# A nanobody interface with ribosomal protein uL22

The target was the bacterial large ribosomal subunit protein uL22: MENTARAILRYAHLSPYKARQVINLIRGKDIATALAILSQIPKKSARIVEKVLKSAIANAEFKGMDIDNLYISKIHAEEGPMLKRYTPKAHGRATMIRRRFSHIYVYLAEKQQEDK

The starting binder was a nanobody (VHH) of 126 residues: EVQLVESGGGVVQPGGSLRLSCAASGFTFSKYIMYWYRQAAGIERELIASINGKGLTYYVKSVKGRFTISRDNSENTMYLQMNSLRAEDTGLYYCAKSRIEDIDILIEFPADSLYWGQGTLVTVSS

The site on the target comprised a strand running from Arg6 to Arg10, the adjoining loop residue Tyr11, and a helical face bearing Lys51, Ser55, Ala58, Asn59, Phe62 and Lys63. Residues are numbered sequentially along each chain, with no antibody numbering scheme.

Every structure described here, and every gain, loss or lack of change, was estimated by computation rather than measured. Each mutant was built on and compared with the template, the best design available at that point.

## CDR3 and the target helix

The first mutant combined p.Asp102Asn and p.Phe109Leu in the binder's third complementarity-determining region (CDR3), and it was disfavored by the calculation. The mutations removed a negative charge and an aromatic ring. Neither the starting design nor the mutant could be placed reliably on the target, so contacts offered no explanation. The starting design remained the template.

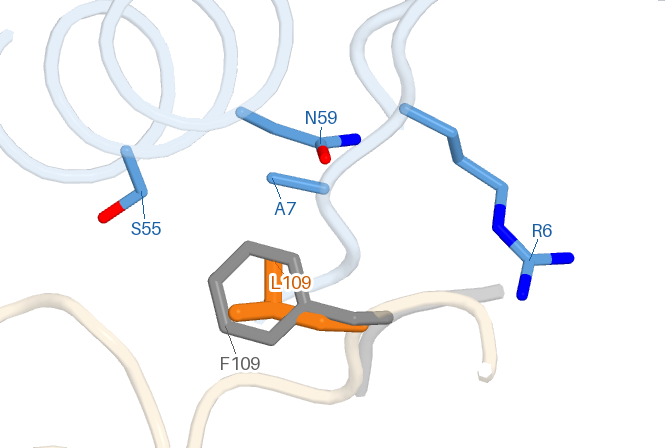
The p.Phe109Leu mutation, with the old side chain in gray, the new one in orange, and target Arg6, Ala7, Ser55 and Asn59 in blue. In every panel, a dashed line is a polar contact in that particular model; the discussion ignores those that don't recur across predictions.

The CDR3 pair p.Arg99Tyr and p.Asp112Glu was strongly favored. A credible complex now emerged, in which binder Tyr99 lay against target Ala58, Asn59 and Phe62 and formed a hydrogen bond to the Asn59 backbone. Binder Glu112 made a salt bridge with target Lys63. A tyrosine can cover a shallow helical surface while also bonding to it, and glutamate reaches one methylene farther than aspartate. Either could have helped, and both were carried forward in the new template.

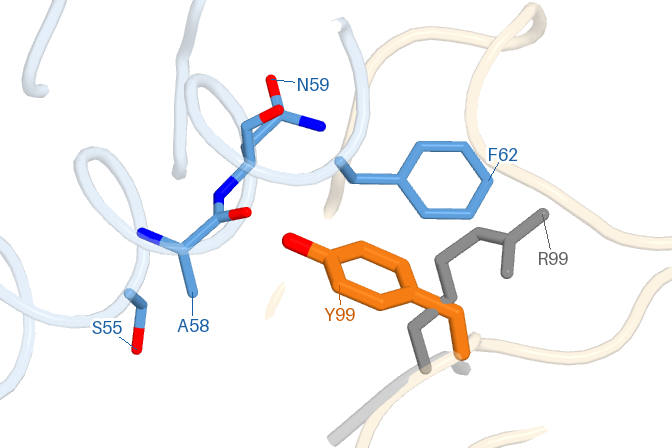
The p.Arg99Tyr mutation with target Ser55, Ala58, Asn59 and Phe62.

## CDR2 and the target loop

In CDR2, p.Thr57Ala was favored by the calculation and joined the template. Threonine and alanine alike only grazed target Tyr11, so direct contact did not account for the gain. Elsewhere, binder Ile107 acquired a contact with target Ala7, which suggested that the smaller residue may have let the loops settle a little differently.

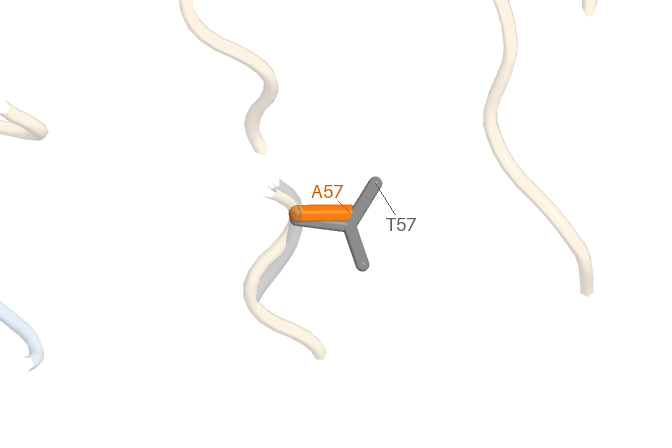
The p.Thr57Ala mutation, with no target residue near enough to be drawn.

## The helical face and its charged neighbors

Introducing p.Pro110Asp and p.Ser113Asp together in CDR3 gave a strongly disfavored mutant. Binder Pro110 had rested on target Arg6, whereas Asp110 formed salt bridges with Arg6 and Lys63. Binder Asp113 kept the serine's hydrogen bond to target Asn59 and its contact with Phe62, and added packing on Asn59 and Lys63 and a salt bridge to the latter. These contacts did not explain the loss. Placing more carboxylates near binder Glu112 may have cost more in repulsion and desolvation than the ion pairs returned.

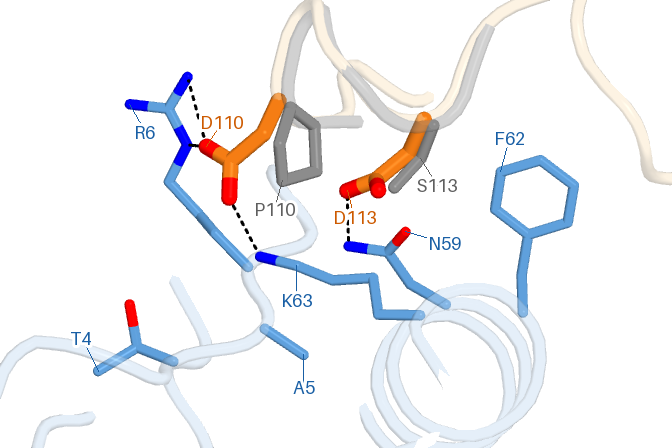
The p.Ser113Asp and p.Pro110Asp mutations, with the old binder laid onto the new pose, near target Arg6, Asn59, Phe62 and Lys63.

Tested alone, p.Asp102Asn was disfavored. Binder Asp102 had paired with target Lys51, but the neutral asparagine merely brushed target Ser55. Because the two side chains are nearly the same shape, the lost charge was the likely cause. A new contact between binder Ile100 and target Ala58 did not make up for it.

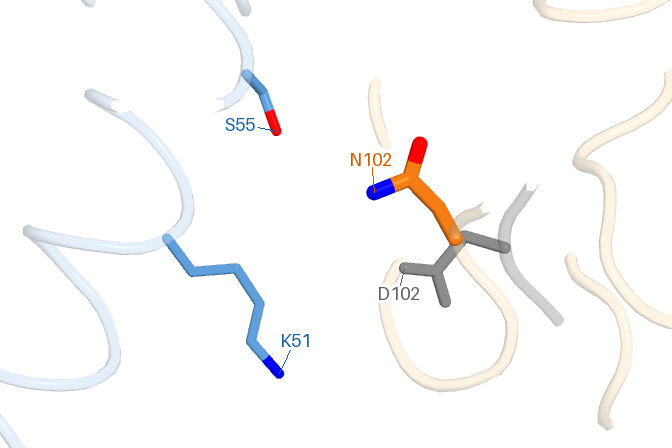
The p.Asp102Asn mutation with target Lys51 and Ser55.

The reversion p.Tyr99Arg was strongly disfavored by the calculation. Arginine still touched target Phe62, but gave up the tyrosine's packing on Ala58 and Asn59 and its hydrogen bond to the target backbone. This mutant isolated binder position 99 and showed that tyrosine mattered in this template, probably because a rigid ring suited the helix better than a flexible cation beside a basic surface.

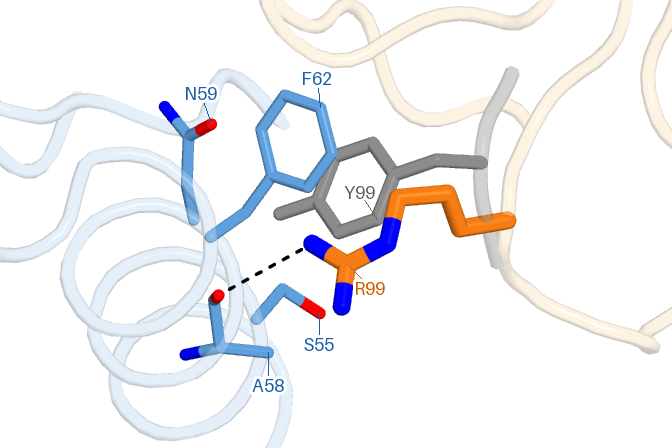
The p.Tyr99Arg mutation with target Ser55, Ala58, Asn59 and Phe62.

## The strand and its flanks

A mutant carrying p.Tyr58Phe in CDR2 and p.Phe109Leu in CDR3 was disfavored. Binder Phe58 lay on target Arg10 and Tyr11 as the tyrosine had. Binder Phe109 had spanned strand and helix, touching target Ala7, Ser55 and Asn59, and leucine no longer reached Ser55. Binder Ile107 and Glu108 gained packing on target Ser55 and Ile8, respectively. The loss could have come from the smaller side chain at 109, the missing hydroxyl at 58, or both.

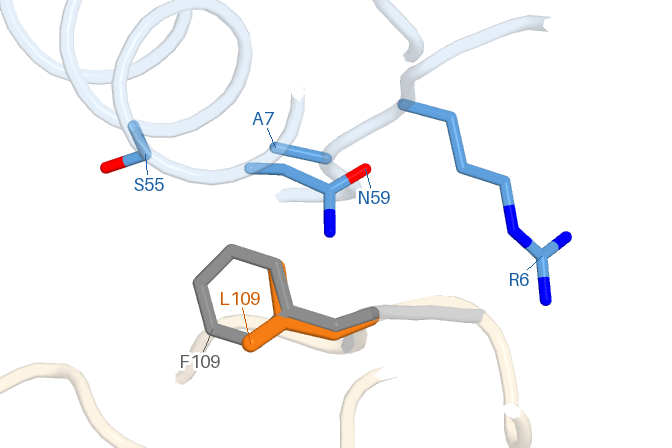
The p.Phe109Leu mutation with target Arg6, Ala7, Ser55 and Asn59.

When p.Phe109Lys was paired with p.Tyr115Asn in CDR3, the calculation strongly disfavored the result and found no dependable binding position. Binder Tyr115 had only skimmed target Phe62, whereas Phe109 had sat between strand and helix. A charged lysine in that position seemed the likelier cause, although the two mutations were not separated.

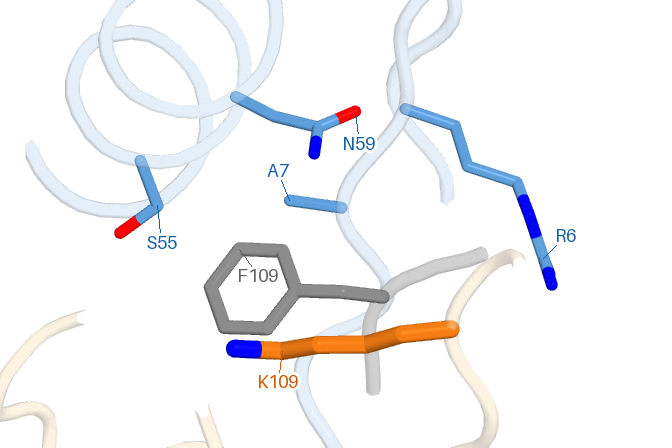
The p.Phe109Lys mutation, with the mutant laid onto the earlier design's pose, beside target Arg6, Ala7, Ser55 and Asn59.

The combination of p.Ala57Met in CDR2 and p.Ile107Phe in CDR3 was strongly disfavored. In the template, binder Ala57 lay at the edge of target Tyr11, and Ile107 fitted against target Ala7 and Leu9. Both replacements were bulkier, so crowding was plausible, but the mutant could not be positioned well enough to tell.

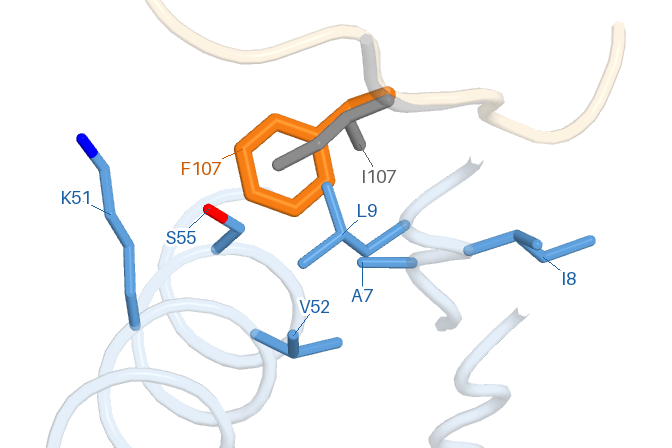
The p.Ile107Phe mutation with target Ala7, Ile8, Leu9, Lys51, Val52 and Ser55.

With p.Leu56Trp in CDR2 and p.Pro110Gln in CDR3, the design was strongly disfavored. Binder Leu56 had packed against target Tyr11, while tryptophan made only a glancing contact with target His13. Binder Gln110 kept the proline's contact with target Arg6, added Ala5, and hydrogen-bonded to Asn59 and the backbones of Thr4 and Arg6. Binder Tyr99 also gained a bond to the backbone of target Ala58. Losing the Tyr11 packing, or the rigidity of proline, may have outweighed these additions.

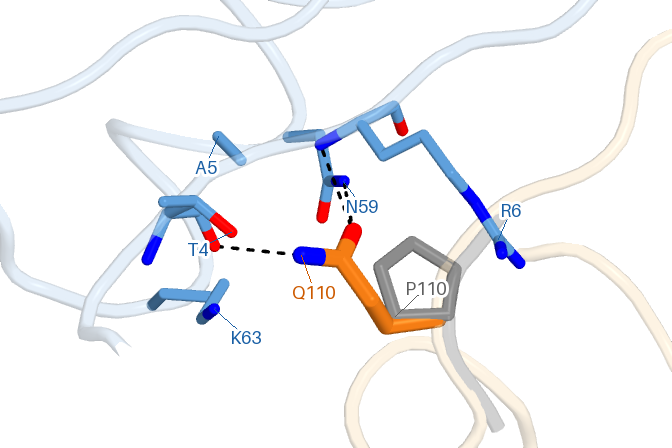
The p.Pro110Gln mutation with target Thr4, Ala5, Arg6, Asn59 and Lys63.

The single CDR3 mutation p.Glu108Val was strongly disfavored and left the complex poorly defined. Binder Glu108 had made a main-chain hydrogen bond with target Ile8, while its side chain lay along target Arg10 and formed a salt bridge with it. Valine could in principle keep the backbone bond, so the result pointed to the long, acidic side chain.

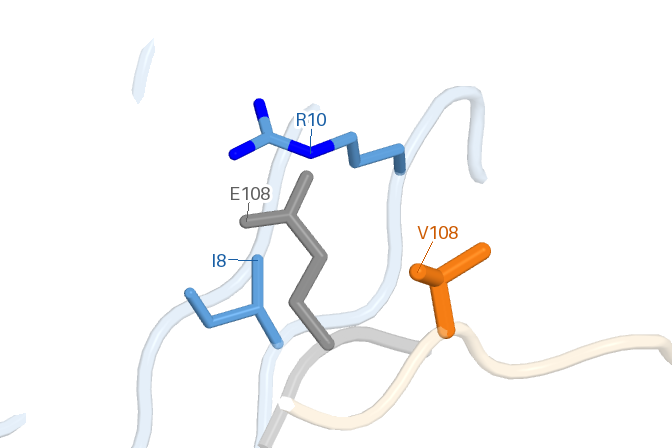
The p.Glu108Val mutation with target Ile8 and Arg10.

In CDR2, p.Tyr58Val was strongly disfavored by the calculation. The ring of binder Tyr58 had covered target Arg10 and Tyr11, and without it no trustworthy arrangement emerged. Aromatic faces pack well against both arginine and other rings, and a short, branched valine probably could not span the same surface.

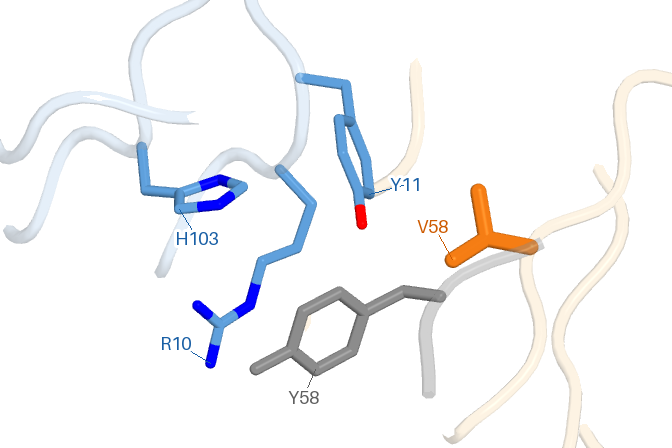
The p.Tyr58Val mutation with target Arg10, Tyr11 and His103.

The CDR3 mutation p.Ile107Met was disfavored. Methionine retained the isoleucine's contacts with target Ala7 and Leu9 and extended to Ile8, Val52 and Ser55, so lost contact was not the explanation. The more constrained, β-branched isoleucine may have supported an extended backbone better, or cost less entropy to hold in place.

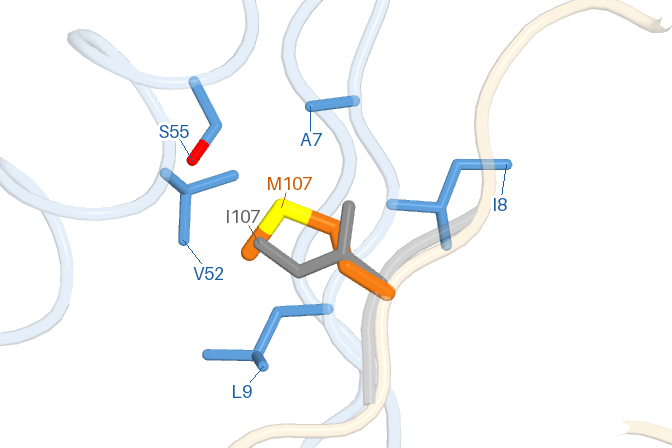
The p.Ile107Met mutation with target Ala7, Ile8, Leu9, Val52 and Ser55.

## Across helix and strand

Farther along CDR3, p.Ser113Leu was strongly disfavored. Binder Ser113 had hydrogen-bonded to target Asn59 while tucked against Phe62, and the mutant could not be placed with confidence. A leucine side chain cannot make that bond and was perhaps also too large for the space.

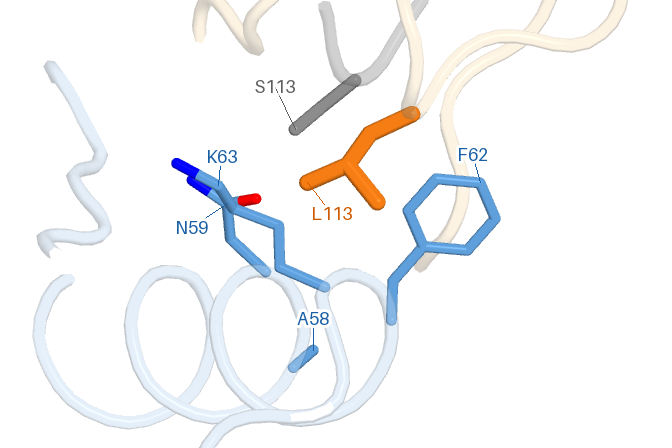
The p.Ser113Leu mutation with target Ala58, Asn59, Phe62 and Lys63.

Together, p.Tyr99Arg and p.Pro110Asp were approximately neutral in the calculation, and the template was kept. Binder Arg99 touched only target Phe62, and binder Ser113 lost its packing on that ring. Binder Asp110, however, lay on target Arg6, formed salt bridges with Arg6 and Lys63, and hydrogen-bonded to Asn59 and the Arg6 backbone. Since p.Tyr99Arg alone had been strongly disfavored, Asp110 appeared to compensate for it. The earlier loss with two new aspartates may therefore have reflected Asp113 or the combination.

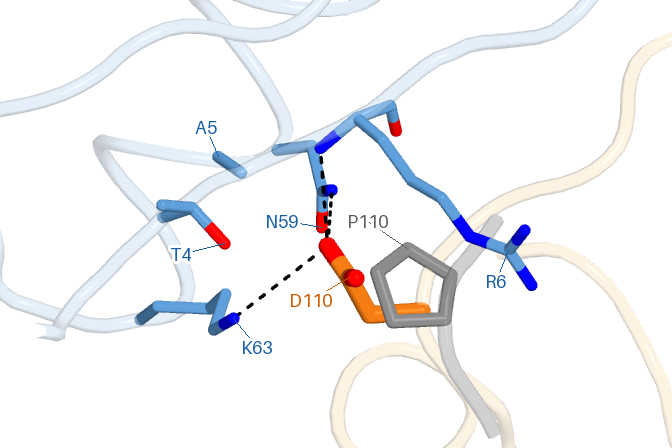
The p.Pro110Asp mutation with target Thr4, Ala5, Arg6, Asn59 and Lys63.

Pairing p.Tyr99Arg with p.Leu106Ile, also in CDR3, produced a strongly disfavored mutant. Binder Arg99 touched target Phe62 and bonded to the Ala58 backbone but lacked the tyrosine's broader packing. Binder Ile106 preserved the leucine's main-chain bond and packing with target Arg10 but lost Tyr11, and binder Ile107 exchanged target Ala7 for Ser55. The reversion could have explained the outcome by itself, leaving the effect of Ile106 uncertain.

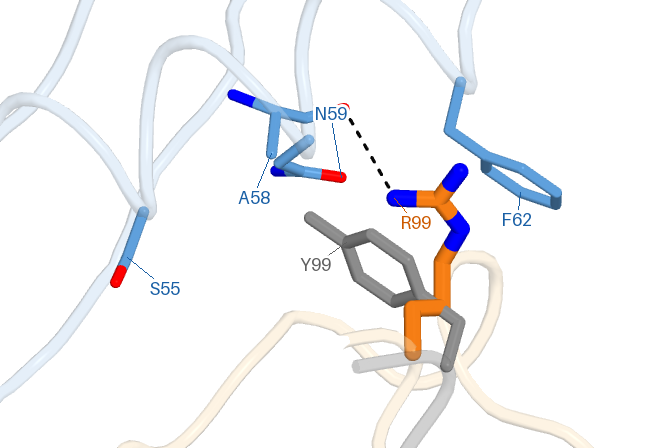
The p.Tyr99Arg mutation beside target Ser55, Ala58, Asn59 and Phe62.

The mutant bearing p.Tyr58Thr in CDR2 and p.Glu108Asp in CDR3 was strongly disfavored and had no well-defined position on the target. Both original residues had engaged target Arg10. Threonine removed the ring, and aspartate kept the charge on a shorter arm, so either or both may have disrupted the contacts around that arginine.

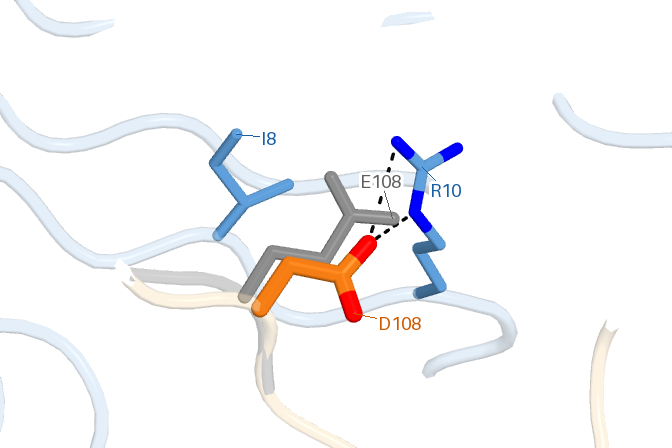
The p.Glu108Asp mutation with target Ile8 and Arg10.

## The assembled interface

The best design overall carried p.Thr57Ala, p.Arg99Tyr and p.Asp112Glu: EVQLVESGGGVVQPGGSLRLSCAASGFTFSKYIMYWYRQAAGIERELIASINGKGLAYYVKSVKGRFTISRDNSENTMYLQMNSLRAEDTGLYYCAKSYIEDIDILIEFPAESLYWGQGTLVTVSS

It was strongly favored over the starting design, and its interface was predicted with moderate confidence.

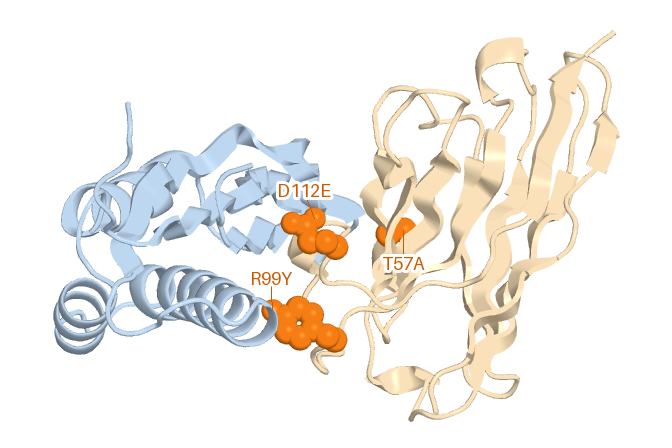
The whole final complex, with the target in pale blue, the binder in pale orange, and side chains that differ from the start as orange spheres.

The predictions favored a CDR3 that paired with the target strand and also covered the helix. Along the strand, binder Leu106 and Glu108 made main-chain bonds to target Arg10 and Ile8, while the hydrophobic binder residues Ile105, Ile107 and Phe109 covered target Ala7, Leu9 and the neighboring helix. Target Arg10 was best served by a glutamate at binder position 108 and a tyrosine at 58, the latter sharing target Tyr11 with binder Leu56. Between those CDR2 residues, alanine was preferred to threonine.

On the helix, the favored binder offered a tyrosine at 99, a small hydrogen-bonding residue at 113, and acids at 102 and 112 opposite target Lys51 and Lys63. Binder Pro110 met target Arg6, although an aspartate there appeared to offset an arginine at 99.

The predictions argued against removing the charge at binder position 102 or 108, removing the ring at 58, or placing a bulky hydrophobic residue at 113. Every mutant that replaced binder Ile107 or Phe109 was also disfavored. Extra contacts alone were a poor guide, since several mutants gained salt bridges, hydrogen bonds or packing and still fell behind the template.